# Mutating a nanobody against a RelE/ParE family toxin

The target is a type II toxin-antitoxin system RelE/ParE family toxin from Sutterellaceae.

Target sequence: MRIRSVRHKGLKKFIQTGDTSGIRSADAEKLVHILIELICVPLPLLKRSRQIHEILEKRKHKLSNRKYAISVSASWRLVFIQDGETGDIIDLDYVQYH

Starting nanobody, numbered sequentially: QVQLVESGGGLVQAGGSLRLSCAASGFTLRIFPVYWYRQAPGKEREWVAAIYAINDYAEYADSVKGRFTISRDNAKNTVYLQMNSLKPEDTAVYYCYVDFGDDYWGQGTQVTVSA

A model of the two together, with the target as the first chain:
């Protein structure tokens, strides 16, 4: 999948430069592996090897879009929207689960 | 600021070799696929090769398979295109390309293969 936009500023900086100051440094290696897989592996295949959950939204900006969460660590997730027309990742975010 | 800078182009006789470099600054290439394209005079830009971050998997256009090799050095933040057995039809401006939200193109490097 193509990464079109990144919501989390610390994650964006990490993706661009490798600077871990805006993310948990303990997650850095896991994030690299997950990001490589998100870019290189079709989502149906990736679901076989990782905990991925669809997030059902009350209102969708676009009905064909689907929102997913993928586990990084016990309390941290990558969250993104897959564009239903292009298959691109939009609004990639790095959030703590509570 | 994101920049891609190609180098290593030049004039070479048919059957010769060149190694192109694509150096990135302002971002790391580590997780992104990197592409080589070329554009000959009066022709559309065409895809040449790709390298993916997963196991450095490489793909090539049929016209260059067995002659060109793409490689990556993450420590130098650089992708290479080794071009062997060059032909006059390989004459073009060679560009590297990365997609991260926007299209990032280098300025291009001229490759000229004389008969």
């Amino acid at each position: 999948m193509r990464i079109r936009s990144v919501r989390h500023k610390g994650l964006k900086k990490f993706i661009q430069t490798g600077d871990t100051s805006g993310i948990r440094s303990a997650d850095a290696e896991k994030l690299v592996h997950i990001l490589i897989e998100l870019i290189c592996v079709p989502l149906p295949l990736l679901k076989r090897s990782r905990q991925i959950h669809e997030i059902l939204e009350k209102r969708k900006h676009k009905l064909s879009n689907r929102k997913y969460a993928i586990s990084v660590s016990a309390s941290w997730r990558l969250v993104f929207i897959q564009d239903g027309e292009t298959g691109d990742i939009i609004d990639l975010d790095y959030v703590q689960y509570h | 600021q994101v920049q891609l800078v190609e180098s290593g182009g030049g004039l070479v006789q048919a059957g010769g070799s060149l190694r192109l470099s694509c150096a990135a600054s302002g971002f790391t290439l580590r997780i992104f696929p990197v592409y080589w394209y070329r554009q000959a005079p009066g022709k559309e830009r065409e895809w040449v090769a790709a390298i993916y971050a997963i196991n450095d998997y490489a793909e090539y256009a049929d016209s260059v398979k067995g002659r060109f090799t793409i490689s990556r050095d993450n420590a130098k933040n650089t992708v290479y295109l080794q071009m062997n057995s060059l032909k006059p039809e390989d004459t073009a401006v060679y560009y590297c390309y990365v997609d991260f939200g926007d299209d990032y193109w280098g300025q291009g490097t001229q490759v000229t293969v004389s008969a």

All structures and binding outcomes here are computer predictions, not measurements.

## A53G

Problem: Is A53G likely to harm binding?

Solution: Yes, it is likely harmful compared with the starting design. Ala53 in the binder's CDR2 rests against the target's helical Ile36. Glycine removes that methyl group and loosens the backbone, either of which could matter, but the mutant has no reliable pose to inspect.

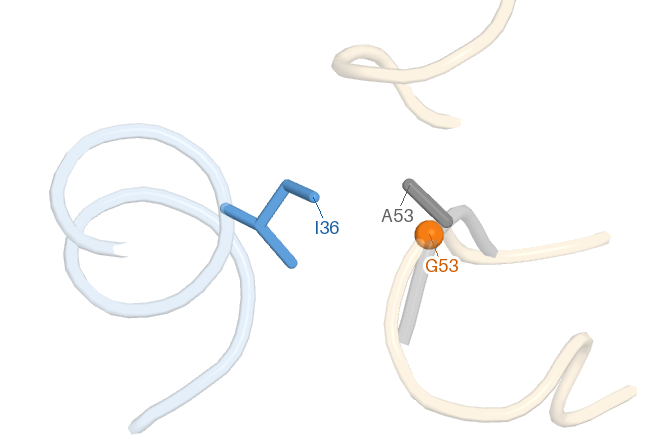
A53G beside the target's Ile36, with the old side chain gray, the new one orange and target residues blue. The close-ups each come from a single predicted structure, whose polar contacts are dashed; only those that persist from model to model count as bonds in the text.

## I31S and P33Y

Problem: Assume I31S and P33Y are introduced together. Is binding predicted to drop?

Solution: Yes, sharply. In CDR1, Ile31 contacts the target's Ile15, Leu35, Ile36 and Ile39, while Pro33 also meets Ile39. Polar serine and bulky tyrosine may both suit this greasy helical patch poorly. The pose is uncertain, and neither mutation can be blamed individually.

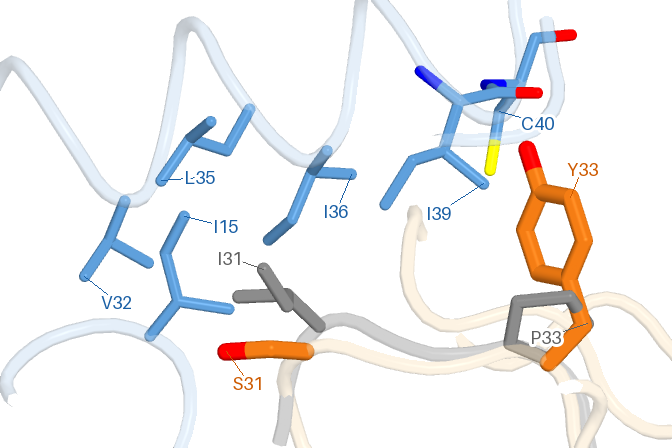
I31S and P33Y laid onto the earlier pose, near the target's Ile15, Leu35, Ile36 and Ile39.

## R30Y and A53G

Problem: How does the R30Y, A53G mutant fare against the best design so far?

Solution: It is predicted to fare worse. Arg30 in CDR1 forms a salt bridge with the target's Glu29 and touches Val32. Tyrosine cannot supply that charge, but no dependable pose emerges, and A53G already hurts alone, so the effect of R30Y is unclear.

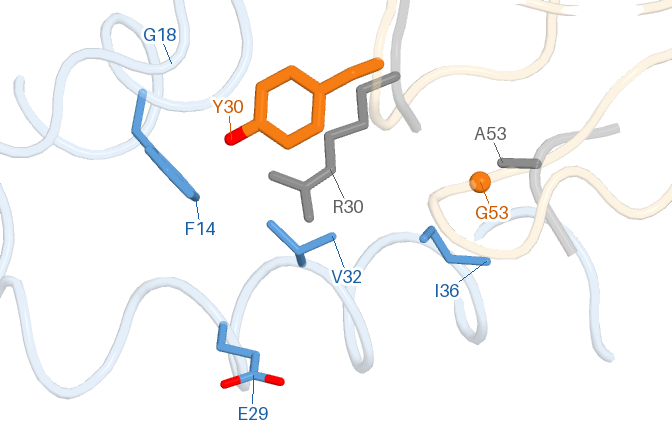
R30Y and A53G with the target's Glu29, Val32 and Ile36.

## G101P

Problem: Is G101P affinity-enhancing, affinity-reducing or affinity-neutral?

Solution: It is predicted to be about neutral and is not kept. Gly101 in CDR3 makes a backbone-to-backbone hydrogen bond with the target's Ile3. Proline loses this bond and only grazes the target's Arg4, Lys12 and Gln16, while the binder's Ile31 loses contact with Ile39. The contacts do not explain why these losses cost so little.

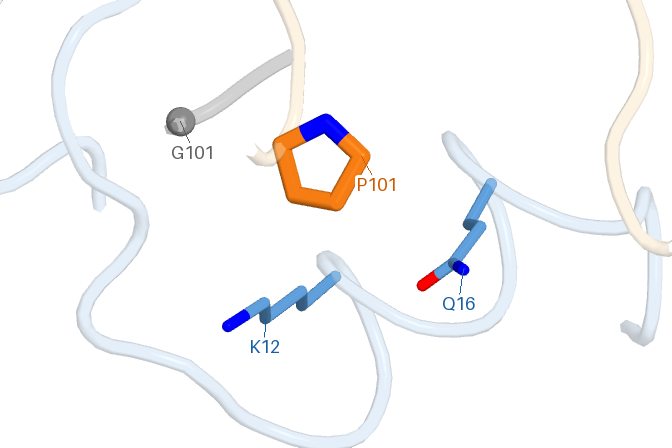
G101P near the target's Lys12 and Gln16, with the old binder laid onto the new pose.

## G101L

Problem: Does G101L improve binding over the best design so far?

Solution: Yes, predicted binding improves greatly, and the mutation is carried forward. Leucine retains the backbone bond to the target's Ile3 and adds packing against Ser5 and Lys12. It probably fills space that glycine leaves empty, outweighing a lost side contact between the binder's Thr28 and the target's Gln16.

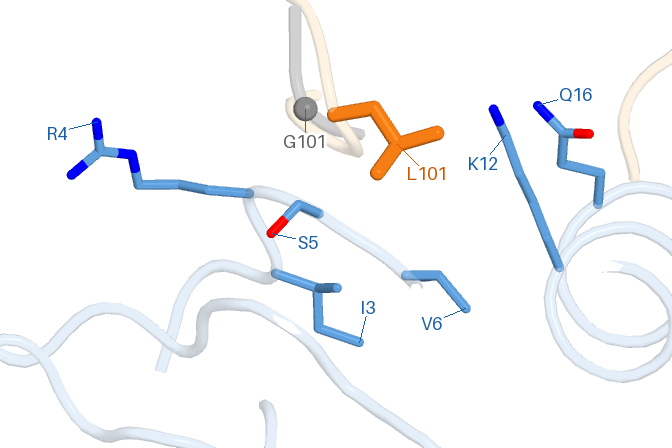
G101L among the target's Ile3, Ser5 and Lys12.

## F100L

Problem: Is F100L harmful or helpful to the complex?

Solution: Harmful, the model predicts. Phe100 in CDR3 spans the target's loop residues Ile3 and Val6 and helical Ile15 and Gln16. Leucine only brushes the last two, suggesting that it is too small for the site. The binder's Leu101 also trades its backbone bond with Ile3 for packing, and Tyr52 loses the target's Cys40.

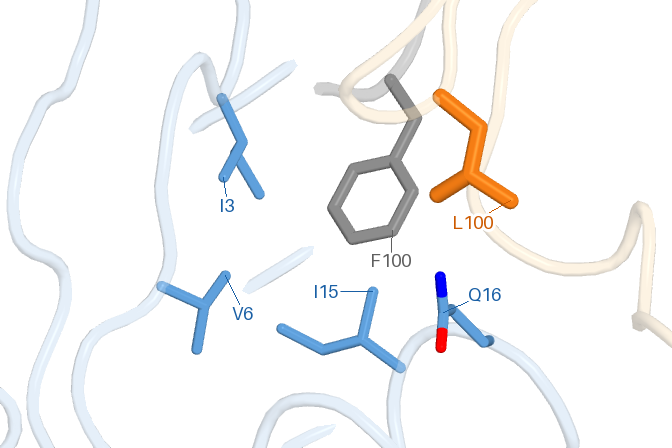
F100L with the target's Ile3, Val6, Ile15 and Gln16.

## L101M

Problem: Is L101M likely to harm binding?

Solution: No, it is likely neutral, so leucine stays. Methionine preserves the bond to the target's Ile3 and the packing on Ser5 and Lys12. It also reaches Arg4, while the binder's Ile54 loses the target's Ile36. Either sizeable nonpolar side chain seems to serve.

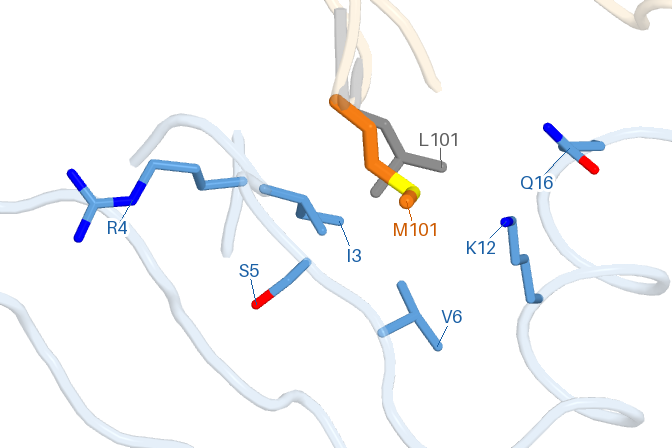
L101M beside the target's Ile3, Arg4, Ser5 and Lys12.

## F32Y

Problem: Suppose F32Y is introduced. Is binding predicted to drop?

Solution: Yes, by a large margin. Both rings at this CDR1 position contact the target's Ile15 and Ile39. With tyrosine, however, the binder's Phe100 loses the target's Ile3 and Val6, although Leu101 gains packing on Ile3. The added hydroxyl may fit poorly in these nonpolar surroundings and disturb CDR3.

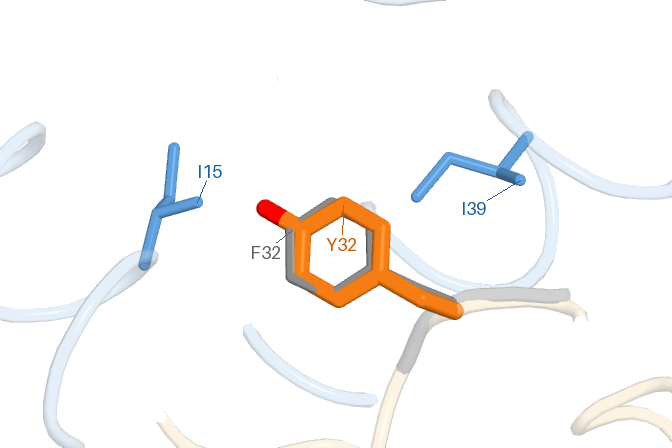
F32Y against the target's Ile15 and Ile39.

## F100R

Problem: How does F100R compare with the best design so far?

Solution: It is predicted to fare far worse. Arginine gives up the ring's packing and makes only glancing contact with the target's Arg2 and Gln16. As with F100L, the binder's Leu101 loses its backbone bond and Tyr52 leaves the target's Cys40, despite some new packing by Ile31 and Leu101. A positive charge probably suits neither the hydrophobic site nor the nearby target arginine.

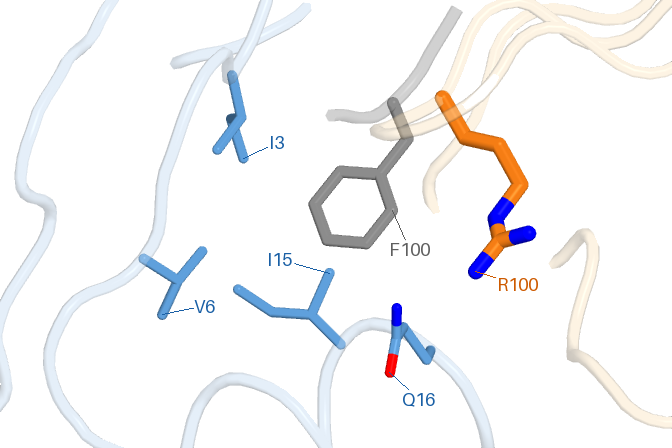
F100R with the target's Ile3, Val6, Ile15 and Gln16.

## R30N

Problem: Does R30N enhance affinity, reduce it or leave it level?

Solution: It reduces predicted affinity. Short, neutral asparagine loses the salt bridge to the target's Glu29 and merely skims Ile36. The binder's Thr28 gains a hydrogen bond to the backbone of the target's Gln16, apparently too little compensation.

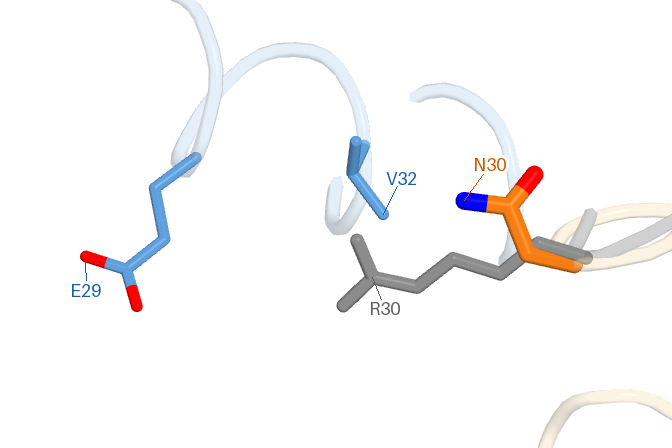
R30N near the target's Glu29 and Val32.

## L101S

Problem: Does L101S bind better than the best design so far?

Solution: No, predicted binding declines steeply. Serine keeps the backbone bond to the target's Ile3 but loses Ser5 and Lys12. This supports the idea that leucine's advantage comes from side-chain packing.

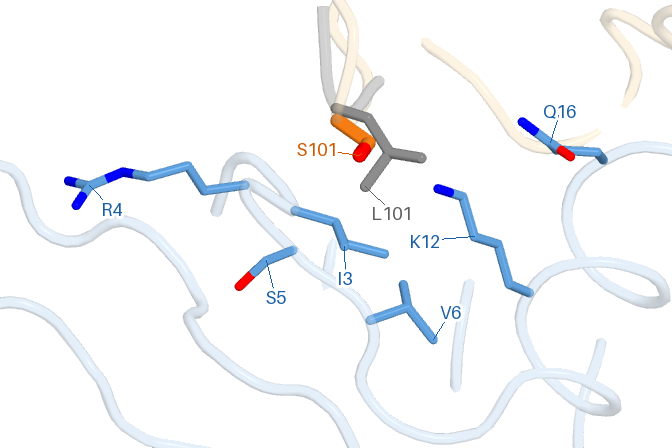
L101S with the target's Ile3, Ser5 and Lys12.

## T28D

Problem: Does T28D help or harm the complex?

Solution: It is expected to harm it. Like threonine, aspartate at this CDR1 position bonds backbone to backbone with the target's Gln16 and touches Thr17. The unchanged contacts leave the decline unexplained, though partly burying an unpaired charge could be costly.

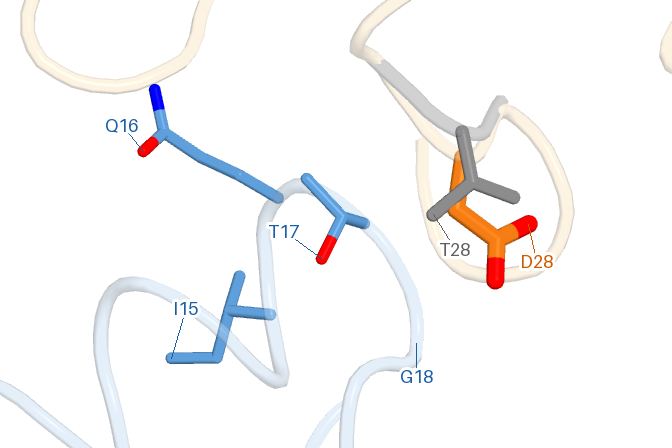
T28D beside the target's Gln16 and Thr17.

## F27M and F100Y

Problem: Are F27M and F100Y together likely to harm binding?

Solution: No, they are likely beneficial, and both are kept. In CDR1, Met27 touches the target's Gln16 more lightly than phenylalanine does. Tyr100 retains the target's Ile3, Ile15 and Gln16 but loses Val6, and the binder's Leu101 loses Lys12. These contacts do not account for the gain, and neither mutation is tested alone.

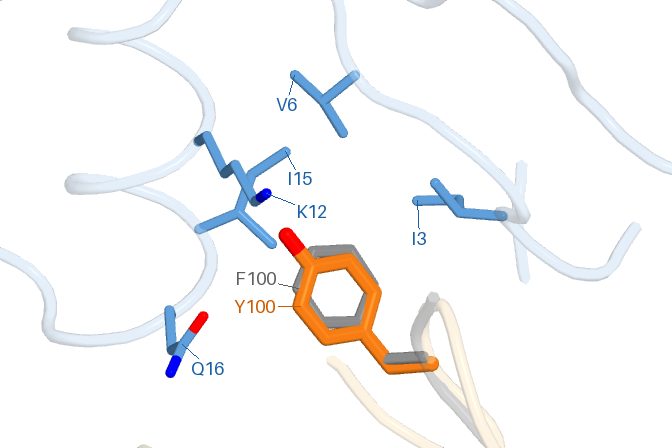
F100Y among the target's Ile3, Val6, Lys12, Ile15 and Gln16.

## A53S and I54V

Problem: With A53S and I54V introduced, is binding predicted to drop?

Solution: Yes, substantially. In CDR2, Ser53 still meets the target's Ile36, but the shorter Val54 loses Ile36 and retains only Cys40. The binder's Met27 gains packing on the target's Gln16. Added polarity, reduced bulk or both may weaken CDR2's hold on the hydrophobic patch.

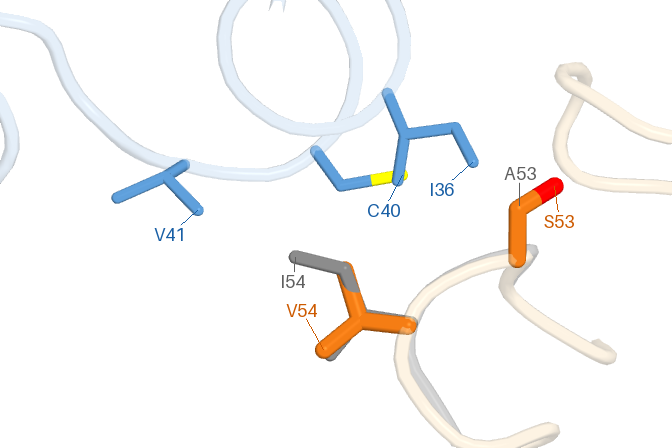
A53S and I54V near the target's Ile36 and Cys40.

## D99S

Problem: How does D99S fare against the best design so far?

Solution: It is predicted to fare better and is carried forward. Asp99 in CDR3 forms salt bridges with the target's Arg2 and Arg4 and packs against Arg2. Serine keeps the packing and hydrogen-bonds to Arg4. The binder's Asp103 now pairs with Arg4, and Tyr100 bonds to the backbone of the target's Lys12. These new interactions may outweigh the lost bridges.

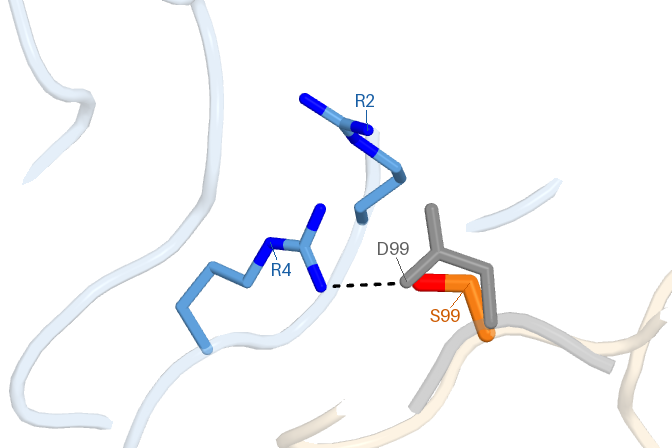
D99S with the target's Arg2 and Arg4.

## S99Y

Problem: Is S99Y affinity-enhancing, affinity-reducing or affinity-neutral?

Solution: It is predicted to enhance affinity and is kept. Tyrosine packs against the target's Arg2, and the binder's Met27 gains packing on Gln16, while both Ser99's hydrogen bond and Asp103's salt bridge to Arg4 disappear. A broad ring lying against arginine may be worth more than those polar links.

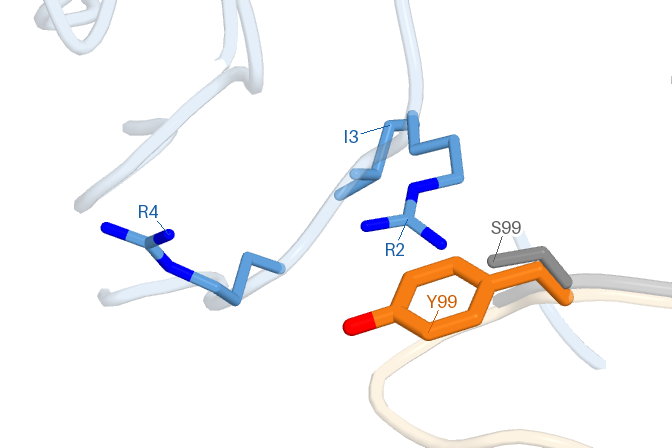
S99Y beside the target's Arg2, Ile3 and Arg4.

## What this target wants

The best design overall carries F27M, D99Y, F100Y and G101L. It has a confidently modelled interface and is predicted to bind far better than the start.

Final sequence: QVQLVESGGGLVQAGGSLRLSCAASGMTLRIFPVYWYRQAPGKEREWVAAIYAINDYAEYADSVKGRFTISRDNAKNTVYLQMNSLKPEDTAVYYCYVYYLDDYWGQGTQVTVSA

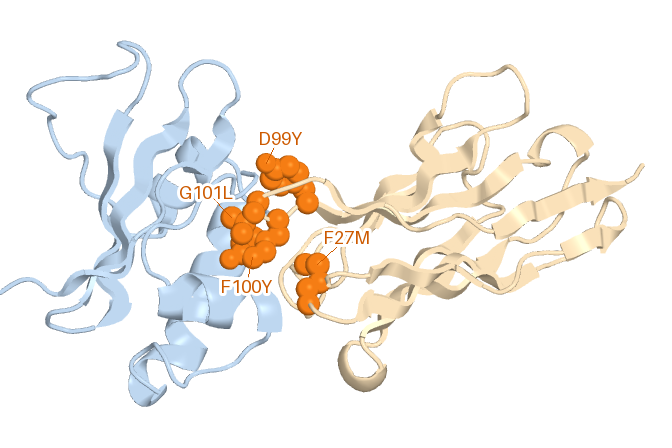
The final complex, with the target pale blue, the binder pale orange and side chains that differ from the start as orange spheres.

In CDR3, the predictions favor tyrosine at 99 against the target's Arg2, an aromatic ring at 100 among Ile3, Val6, Ile15 and Gln16, and leucine or methionine at 101 against Ser5 and Lys12. In the final model, Tyr100 also bonds to the backbone of the target's Lys12, and Leu101 to that of Ile3.

In CDR1 and CDR2, they favor keeping the binder's nonpolar Ile31, Phe32, Pro33, Ala53 and Ile54 over the target's Ile15, Leu35, Ile36, Ile39 and Cys40, although positions 31, 33 and 54 are changed only in pairs of mutations. They also favor the binder's Arg30 opposite Glu29 and Thr28 beside Gln16 and Thr17.

They argue against aspartate at 28, asparagine at 30, tyrosine at 32, glycine at 53, leucine or arginine at 100, and small residues at 101. Charge pairing appears useful at the target's Glu29, whereas packing seems to count for more at its Arg2.